Interviewer: The target is a DUF2203 family protein from a Chloroflexota bacterium: MDAANETLPEAREILTVLAEHRLELIRLRDRLLELQNGDDAGGGGEALGRRDVAVADEKRLRLRMQGIIDQMQASVARLEELSITLRDIQTGLIDFPALVAGRQICLCWRLGEDQIEWWHELSEGFGGRRRLSELE

The starting nanobody, numbered sequentially, is: QVKLEESGGGLVQAGRSLRLSCAASEHLNLSYKMGWFRQAPGKERESVAVIYGNGSSTSYADSVKGRFTISRDNAKKTLYLQMNSLKPEDTAVYYCAALFLVTLDEPSWGQGTQVTVSS

Predicted complex (target, then binder):
Amino acid sequence: MDAANETLPEAREILTVLAEHRLELIRLRDRLLELQNGDDAGGGGEALGRRDVAVADEKRLRLRMQGIIDQMQASVARLEELSITLRDIQTGLIDFPALVAGRQICLCWRLGEDQIEWWHELSEGFGGRRRLSELE
Amino acid sequence: QVKLEESGGGLVQAGRSLRLSCAASEHLNLSYKMGWFRQAPGKERESVAVIYGNGSSTSYADSVKGRFTISRDNAKKTLYLQMNSLKPEDTAVYYCAALFLVTLDEPSWGQGTQVTVSS
Repeated sequence: MDAANETLPEAREILTVLAEHRLELIRLRDRLLELQNGDDAGGGGEALGRRDVAVADEKRLRLRMQGIIDQMQASVARLEELSITLRDIQTGLIDFPALVAGRQICLCWRLGEDQIEWWHELSEGFGGRRRLSELE
Repeated sequence: QVKLEESGGGLVQAGRSLRLSCAASEHLNLSYKMGWFRQAPGKERESVAVIYGNGSSTSYADSVKGRFTISRDNAKKTLYLQMNSLKPEDTAVYYCAALFLVTLDEPSWGQGTQVTVSS
């Protein structure tokens, strides 16, 4: 319990960055789709040289997206080094393994919550979580 | 583009074992959530097993707990489902799925492999 709560400051930082990266990836994906499907349809104002510029812009977007993905992979790996399982990037949902009174459980925490107050069975997920007070 | 391909399905007698494999074309280590799903004729697709991260956490449907084991091998770019003590009720098309960072909230699916358990 106390050891898991001690990792929360770093976990909050990592999960916040992951959420920001996810939003940026969505924005870049949407822009990439616009370049591929809408803006490249050959509107009347485009010059022939604009095809070369559009290809270069698409490549730049893909490289930027890959850089963000690499950073997100490092963030997930750091969570795993802290014995934290990432369950959902969008909501910042994580689990901690725990042993309470000889019973193996998962501590459940979501970005925006204060201290760890929830748990669930190893075989369950967020939908089965219960308050820690039920163990005491 | 990441492609998923299931293999290892077939006809097997009840009580026996079968191991499904799901090969990724590339970048399996880019997924943070993977799973096996199944769909029996006339039924909705249901989750069978889910694995998170590098294998540190798993979740199973109640109907398969203690009989099925999900695992992954990132070096071989493969997700596995070990199915022991098979029952006729396990008969279904089995699909692997992965939620990759590049697809965000849209999982990548395989085409499915048939598992038929005879009594």

Designer: Every structure and binding outcome here comes from prediction, not measurement.

Interviewer: The first candidate carries p.Ser56Gly/p.Phe100Asp, in the binder's CDR2 and CDR3. What happens?

Designer: The starting design has no reliable placement, so its contacts are unknown. This is a far better predicted binder and becomes the best design so far. Gly56 grazes target Thr85 and Cys106, and Asp100 grazes target Gln73, too little to explain the gain.

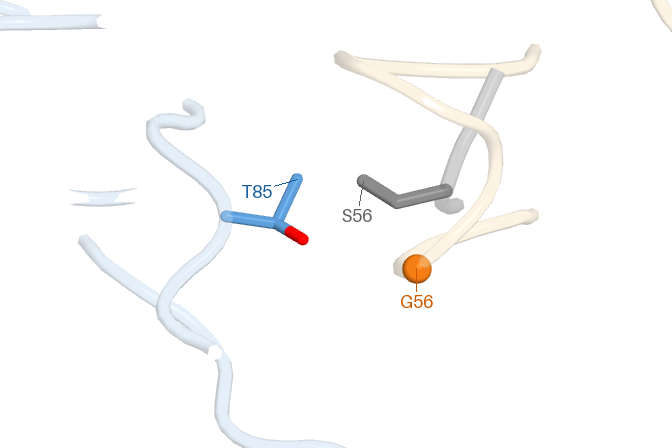
The site of p.Ser56Gly near target Thr85, with old side chains gray, new ones orange and target residues blue. The close-ups each come from a single predicted structure, whose polar contacts are dashed; the text goes by what most predictions agree on, which may be fewer bonds.

Interviewer: And p.Ser57Met/p.Ser59Gln/p.Leu104Phe?

Designer: Ser57 meets target Thr85 and hydrogen-bonds to Asp95, Ser59 brushes target Leu122 and Ser123, and Leu104 rests against target Leu25, Ile26 and Arg29. Predicted binding is much weaker, with no dependable pose. Any of these larger side chains might crowd the interface.

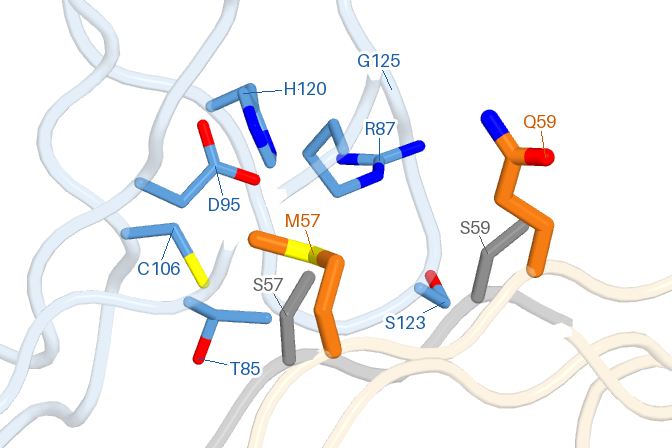
Mutations p.Ser57Met/p.Ser59Gln near target Thr85, Asp95 and Ser123.

Interviewer: What about p.Leu30Asn/p.Ser31Asn/p.Ser59Asp?

Designer: In CDR1, Leu30 lies against target Ala77 and Glu80, and Ser31 against target Val76; Ser59 is peripheral. This is a far poorer predicted binder that cannot be placed reliably. Asparagine may suit that partly nonpolar helix face badly.

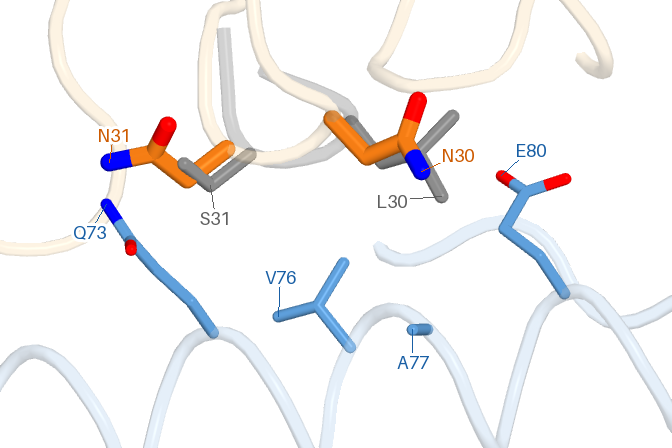
Mutations p.Leu30Asn/p.Ser31Asn overlaid on the earlier pose, near target Val76, Ala77 and Glu80.

Interviewer: How does p.Gly53Ala/p.Ser57Trp/p.Leu101Val fare?

Designer: Gly53 skims target Glu80 and Thr85, Ser57 bonds to target Asp95, and Leu101 contacts target Leu86. Predicted binding is far weaker, and the pose becomes uncertain. Position 53 may lack room for a side chain, though the other mutations could be responsible.

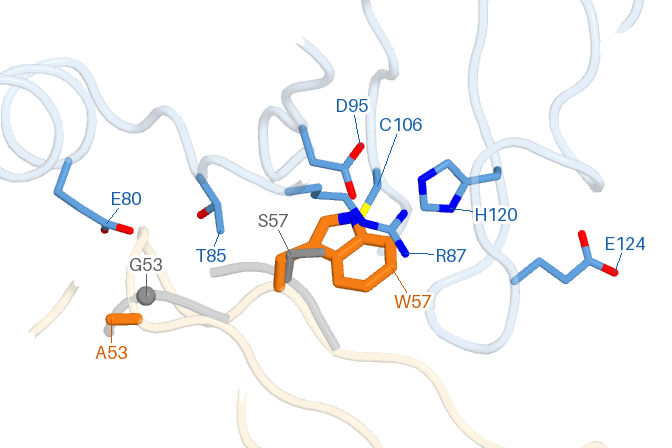
Mutations p.Gly53Ala/p.Ser57Trp overlaid on the earlier pose, near target Glu80, Thr85 and Asp95.

Interviewer: Take p.Tyr52Arg/p.Ser57Tyr/p.Asp100Tyr.

Designer: Tyr52 leans on target Arg87, Ser57 sits at target Thr85 and Asp95, and Asp100 just reaches target Gln73. The result is a much poorer predicted binder, without a settled pose. Arg52 could repel target Arg87, and Tyr100 restores a ring like the starting design's.

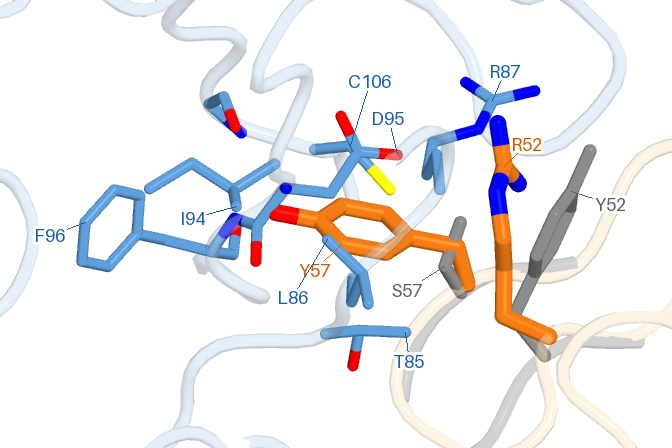
Mutations p.Tyr52Arg/p.Ser57Tyr overlaid on the earlier pose, near target Arg87 and Asp95.

Interviewer: What comes of p.Met34Leu/p.Leu99Lys/p.Leu101Gln?

Designer: Met34 and Leu99 make no consistent target contact, while Leu101 touches target Leu86. Predicted binding is stronger, making this the best design so far. Gln101 keeps that contact and hydrogen-bonds to Leu86's backbone. Binder Thr58, Lys65 and Asp100 gain polar links to target Arg87, Glu124 and Gln73, respectively. These bonds plausibly help, but no mutation is isolated.

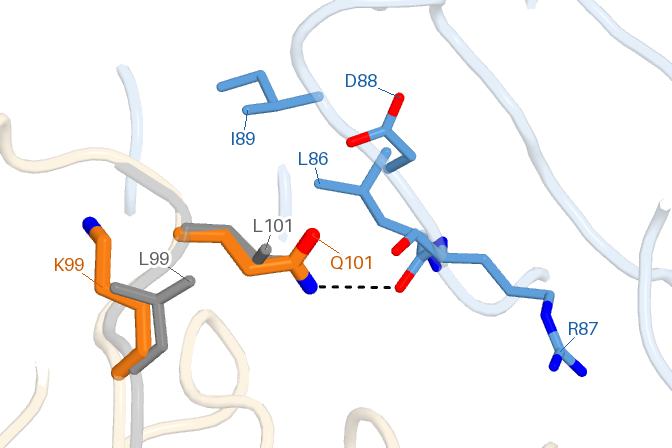
Mutations p.Leu99Lys/p.Leu101Gln near target Leu86, Arg87 and Ile89.

Interviewer: From there, p.Asn54Lys/p.Ser57Tyr?

Designer: Asn54 brushes target Glu80, and Ser57 now hydrogen-bonds to both target Arg87 and Asp95. Predicted binding is about the same, so neither mutation is kept. Lys54 rests on Glu80, while Tyr57 trades serine's bonds for contact with target Arg87, His120 and Glu124, bonding to the Glu124 backbone. Gains and losses may cancel, and position 57 can evidently accommodate a ring.

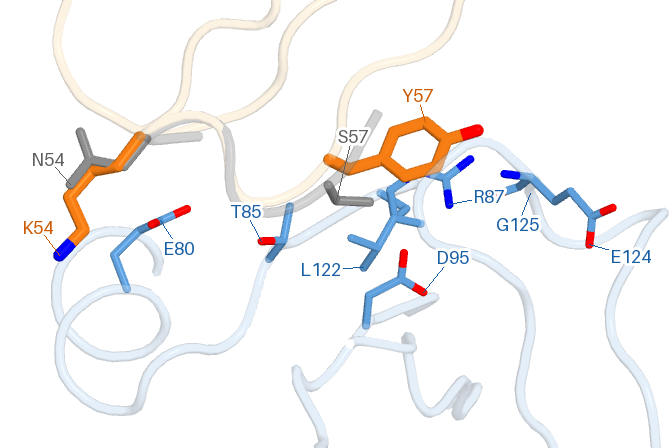
Mutations p.Asn54Lys/p.Ser57Tyr near target Glu80, Arg87 and Glu124.

Interviewer: And p.Tyr52Phe/p.Val102Ile?

Designer: Tyr52 contacts target Arg87, and Val102 nestles among target Met72, Gln73 and Ile89. This is a comparable predicted binder and is not adopted. Phe52 still meets Arg87, suggesting the hydroxyl is dispensable. Ile102 exchanges target Ile89 for Ile69, one hydrophobic partner for another.

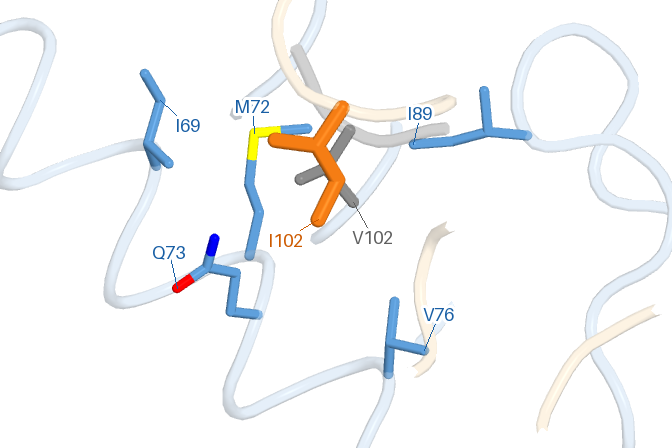
Mutation p.Val102Ile near target Ile69, Met72, Gln73 and Ile89.

Interviewer: What does p.Thr58Phe/p.Ser59Tyr do?

Designer: Thr58 bonds through its backbone to target Arg87 and also bonds to target Leu122's backbone; Ser59 skims target Arg87 and Ser123. Predicted binding is essentially unchanged, so the best design so far stands. Phe58 bonds to both partners through its backbone, which may explain the tolerance, and Tyr59 remains peripheral.

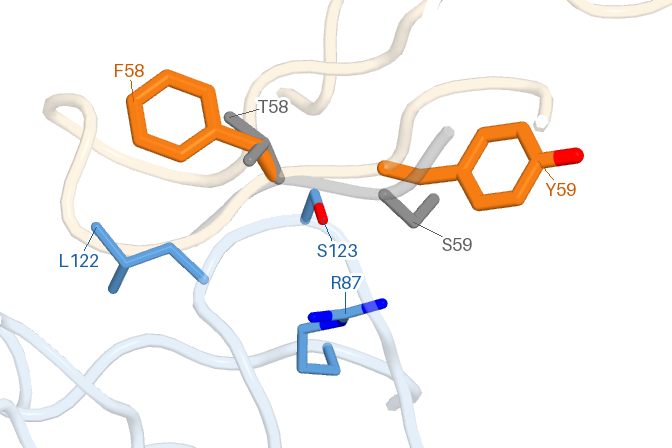
Mutations p.Thr58Phe/p.Ser59Tyr near target Arg87, Leu122 and Ser123.

Interviewer: How about p.Ser31Gly/p.Ser59Arg?

Designer: Ser31 sits on target Val76, with Ser59 near target Arg87. Predicted binding is much weaker. Gly31 hardly reaches Val76, Arg59 makes only glancing contacts, and binder Thr58 and Asp100 lose their bonds to target Arg87 and Gln73. Lost packing or repulsion from Arg87 could be the cause.

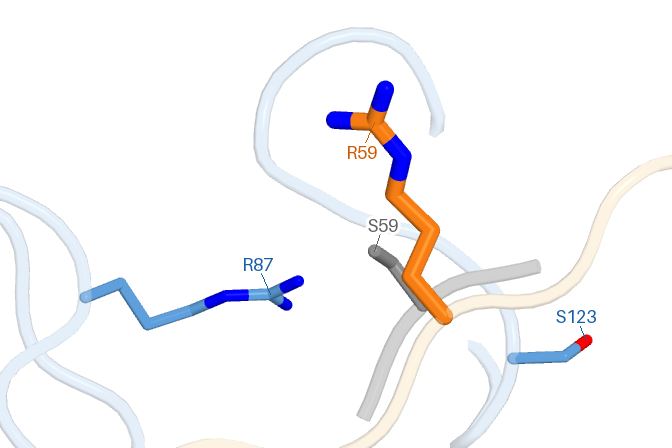
Mutation p.Ser59Arg near target Arg87 and Ser123.

Interviewer: Consider p.Ser31Tyr/p.Thr58Tyr/p.Ser59Asp.

Designer: These serines adjoin target Val76 and Arg87, respectively, and Thr58 links target Arg87 and Leu122. It is a poorer predicted binder. Tyr31 hydrogen-bonds to target Gln73 and Asp59 forms a salt bridge with Arg87, but position 58 loses its Arg87 bond and binder Lys65 its bridge to target Glu124. The new links apparently fail to compensate.

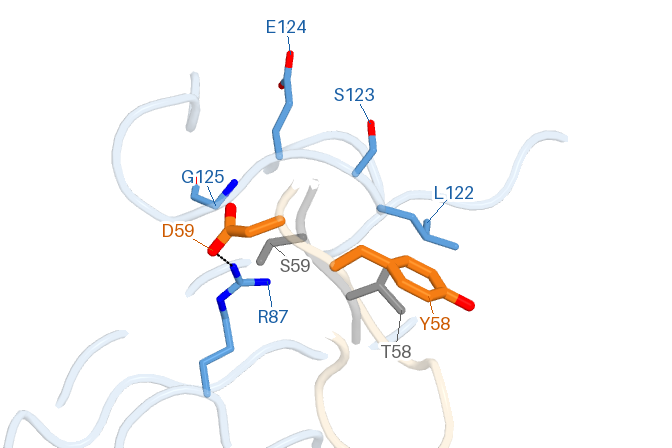
Mutations p.Thr58Tyr/p.Ser59Asp near target Arg87, Leu122 and Glu124.

Interviewer: And p.Tyr52Phe/p.Asn54Thr/p.Leu104Lys?

Designer: Tyr52 meets target Arg87, Asn54 grazes target Glu80, and Leu104 covers target Leu25, Ile26 and Arg29. Predicted binding is far weaker, with no trustworthy pose. Since Phe52 is tolerated in another candidate, I suspect Lys104, which brings positive charge to a greasy patch beside an arginine, though Thr54 may contribute.

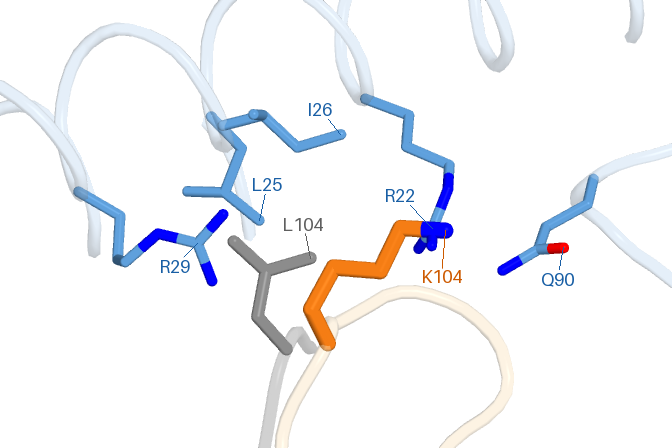
Mutation p.Leu104Lys overlaid on the earlier pose, near target Leu25, Ile26 and Arg29.

Interviewer: What happens with p.Gly53Asp/p.Asp100Trp/p.Thr103Val?

Designer: Gly53 lies near target Glu80, Asp100 hydrogen-bonds to target Gln73, and Thr103 touches target Ile69. This candidate is a far poorer predicted binder and has no clear placement. Asp53 might repel Glu80, and Trp100 replaces a small hydrogen-bond acceptor with a bulky ring.

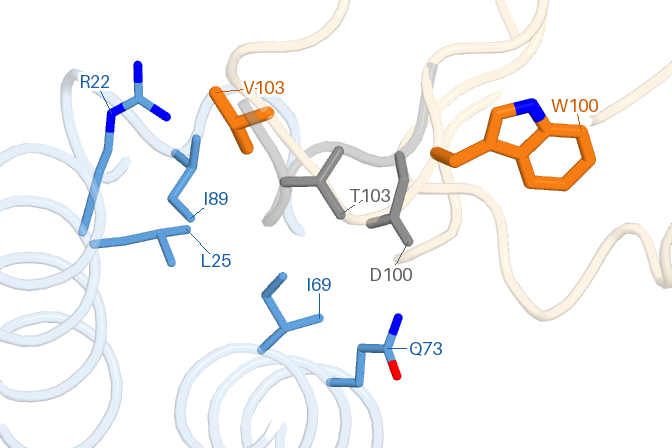
Mutations p.Asp100Trp/p.Thr103Val overlaid on the earlier pose, near target Ile69 and Gln73.

Interviewer: What of p.Gly53Leu/p.Thr58Leu?

Designer: Gly53 skirts target Glu80 and Thr85, while Thr58 bonds to target Arg87 and Leu122. Predicted binding is much weaker, and no convincing pose emerges. Leucine may crowd position 53 or disturb the bonds at 58.

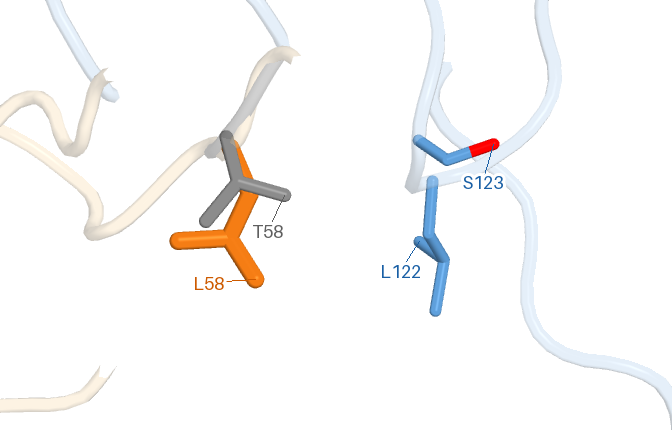
Mutation p.Thr58Leu overlaid on the earlier pose, near target Leu122 and Ser123.

Interviewer: And p.Ser31Ile/p.Thr58Leu?

Designer: Ser31 contacts target Val76, and Thr58 holds target Arg87 and Leu122. This is a much poorer predicted binder. The pose shifts: Ile31 meets target Met72, Leu58 merely brushes Leu122, and binder Lys65 loses its bridge to target Glu124. Either mutation might dislodge the binder.

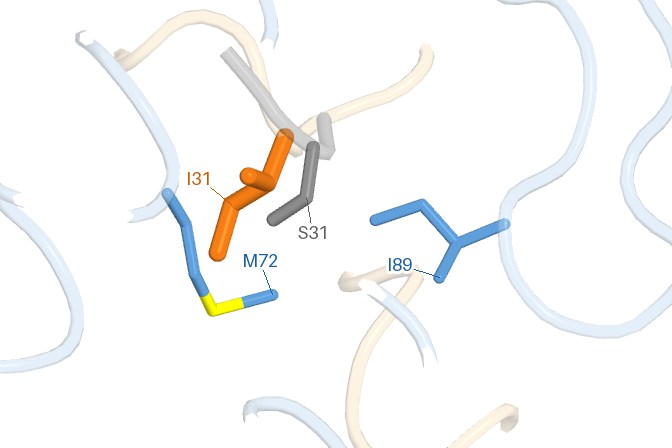
The site of p.Ser31Ile near target Met72 and Ile89, with the old binder overlaid on the new pose.

Interviewer: Which design is best overall?

Designer: The one carrying p.Met34Leu/p.Ser56Gly/p.Leu99Lys/p.Phe100Asp/p.Leu101Gln, a far better predicted binder than the start, with a confidently modelled interface: QVKLEESGGGLVQAGRSLRLSCAASEHLNLSYKLGWFRQAPGKERESVAVIYGNGGSTSYADSVKGRFTISRDNAKKTLYLQMNSLKPEDTAVYYCAAKDQVTLDEPSWGQGTQVTVSS

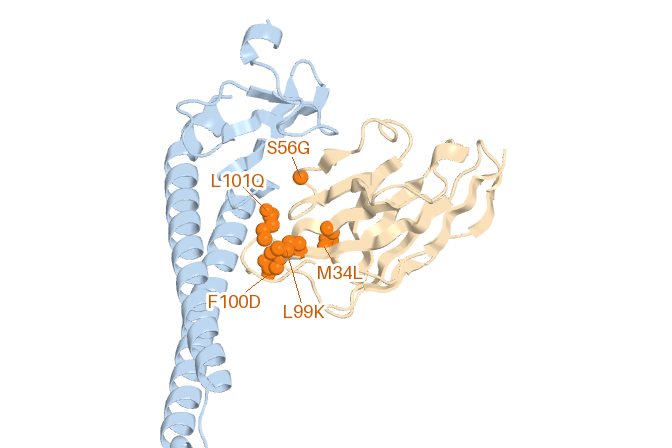
The final complex, target pale blue and binder pale orange, with side chains differing from the start as orange spheres.

Interviewer: What does this target want from a binder?

Designer: On the target's helices, the predictions favor nonpolar contact from binder Leu30, Leu104 and a valine or isoleucine at 102, alongside small Ser31 and Thr103. They also favor polar links: binder Asp100 to target Gln73, Gln101 to the target Leu86 backbone, Ser57 and Thr58 around target Arg87, and framework Tyr60 and Lys65 to target Ser123 and Glu124. An aromatic ring at binder position 52 suits target Arg87.

They disfavor replacing binder Gly53, Ser31 or Leu104, and placing rings at 100, leucine at 58, or charge at 52 or 59. Because the mutations come in groups, each warning is an inference.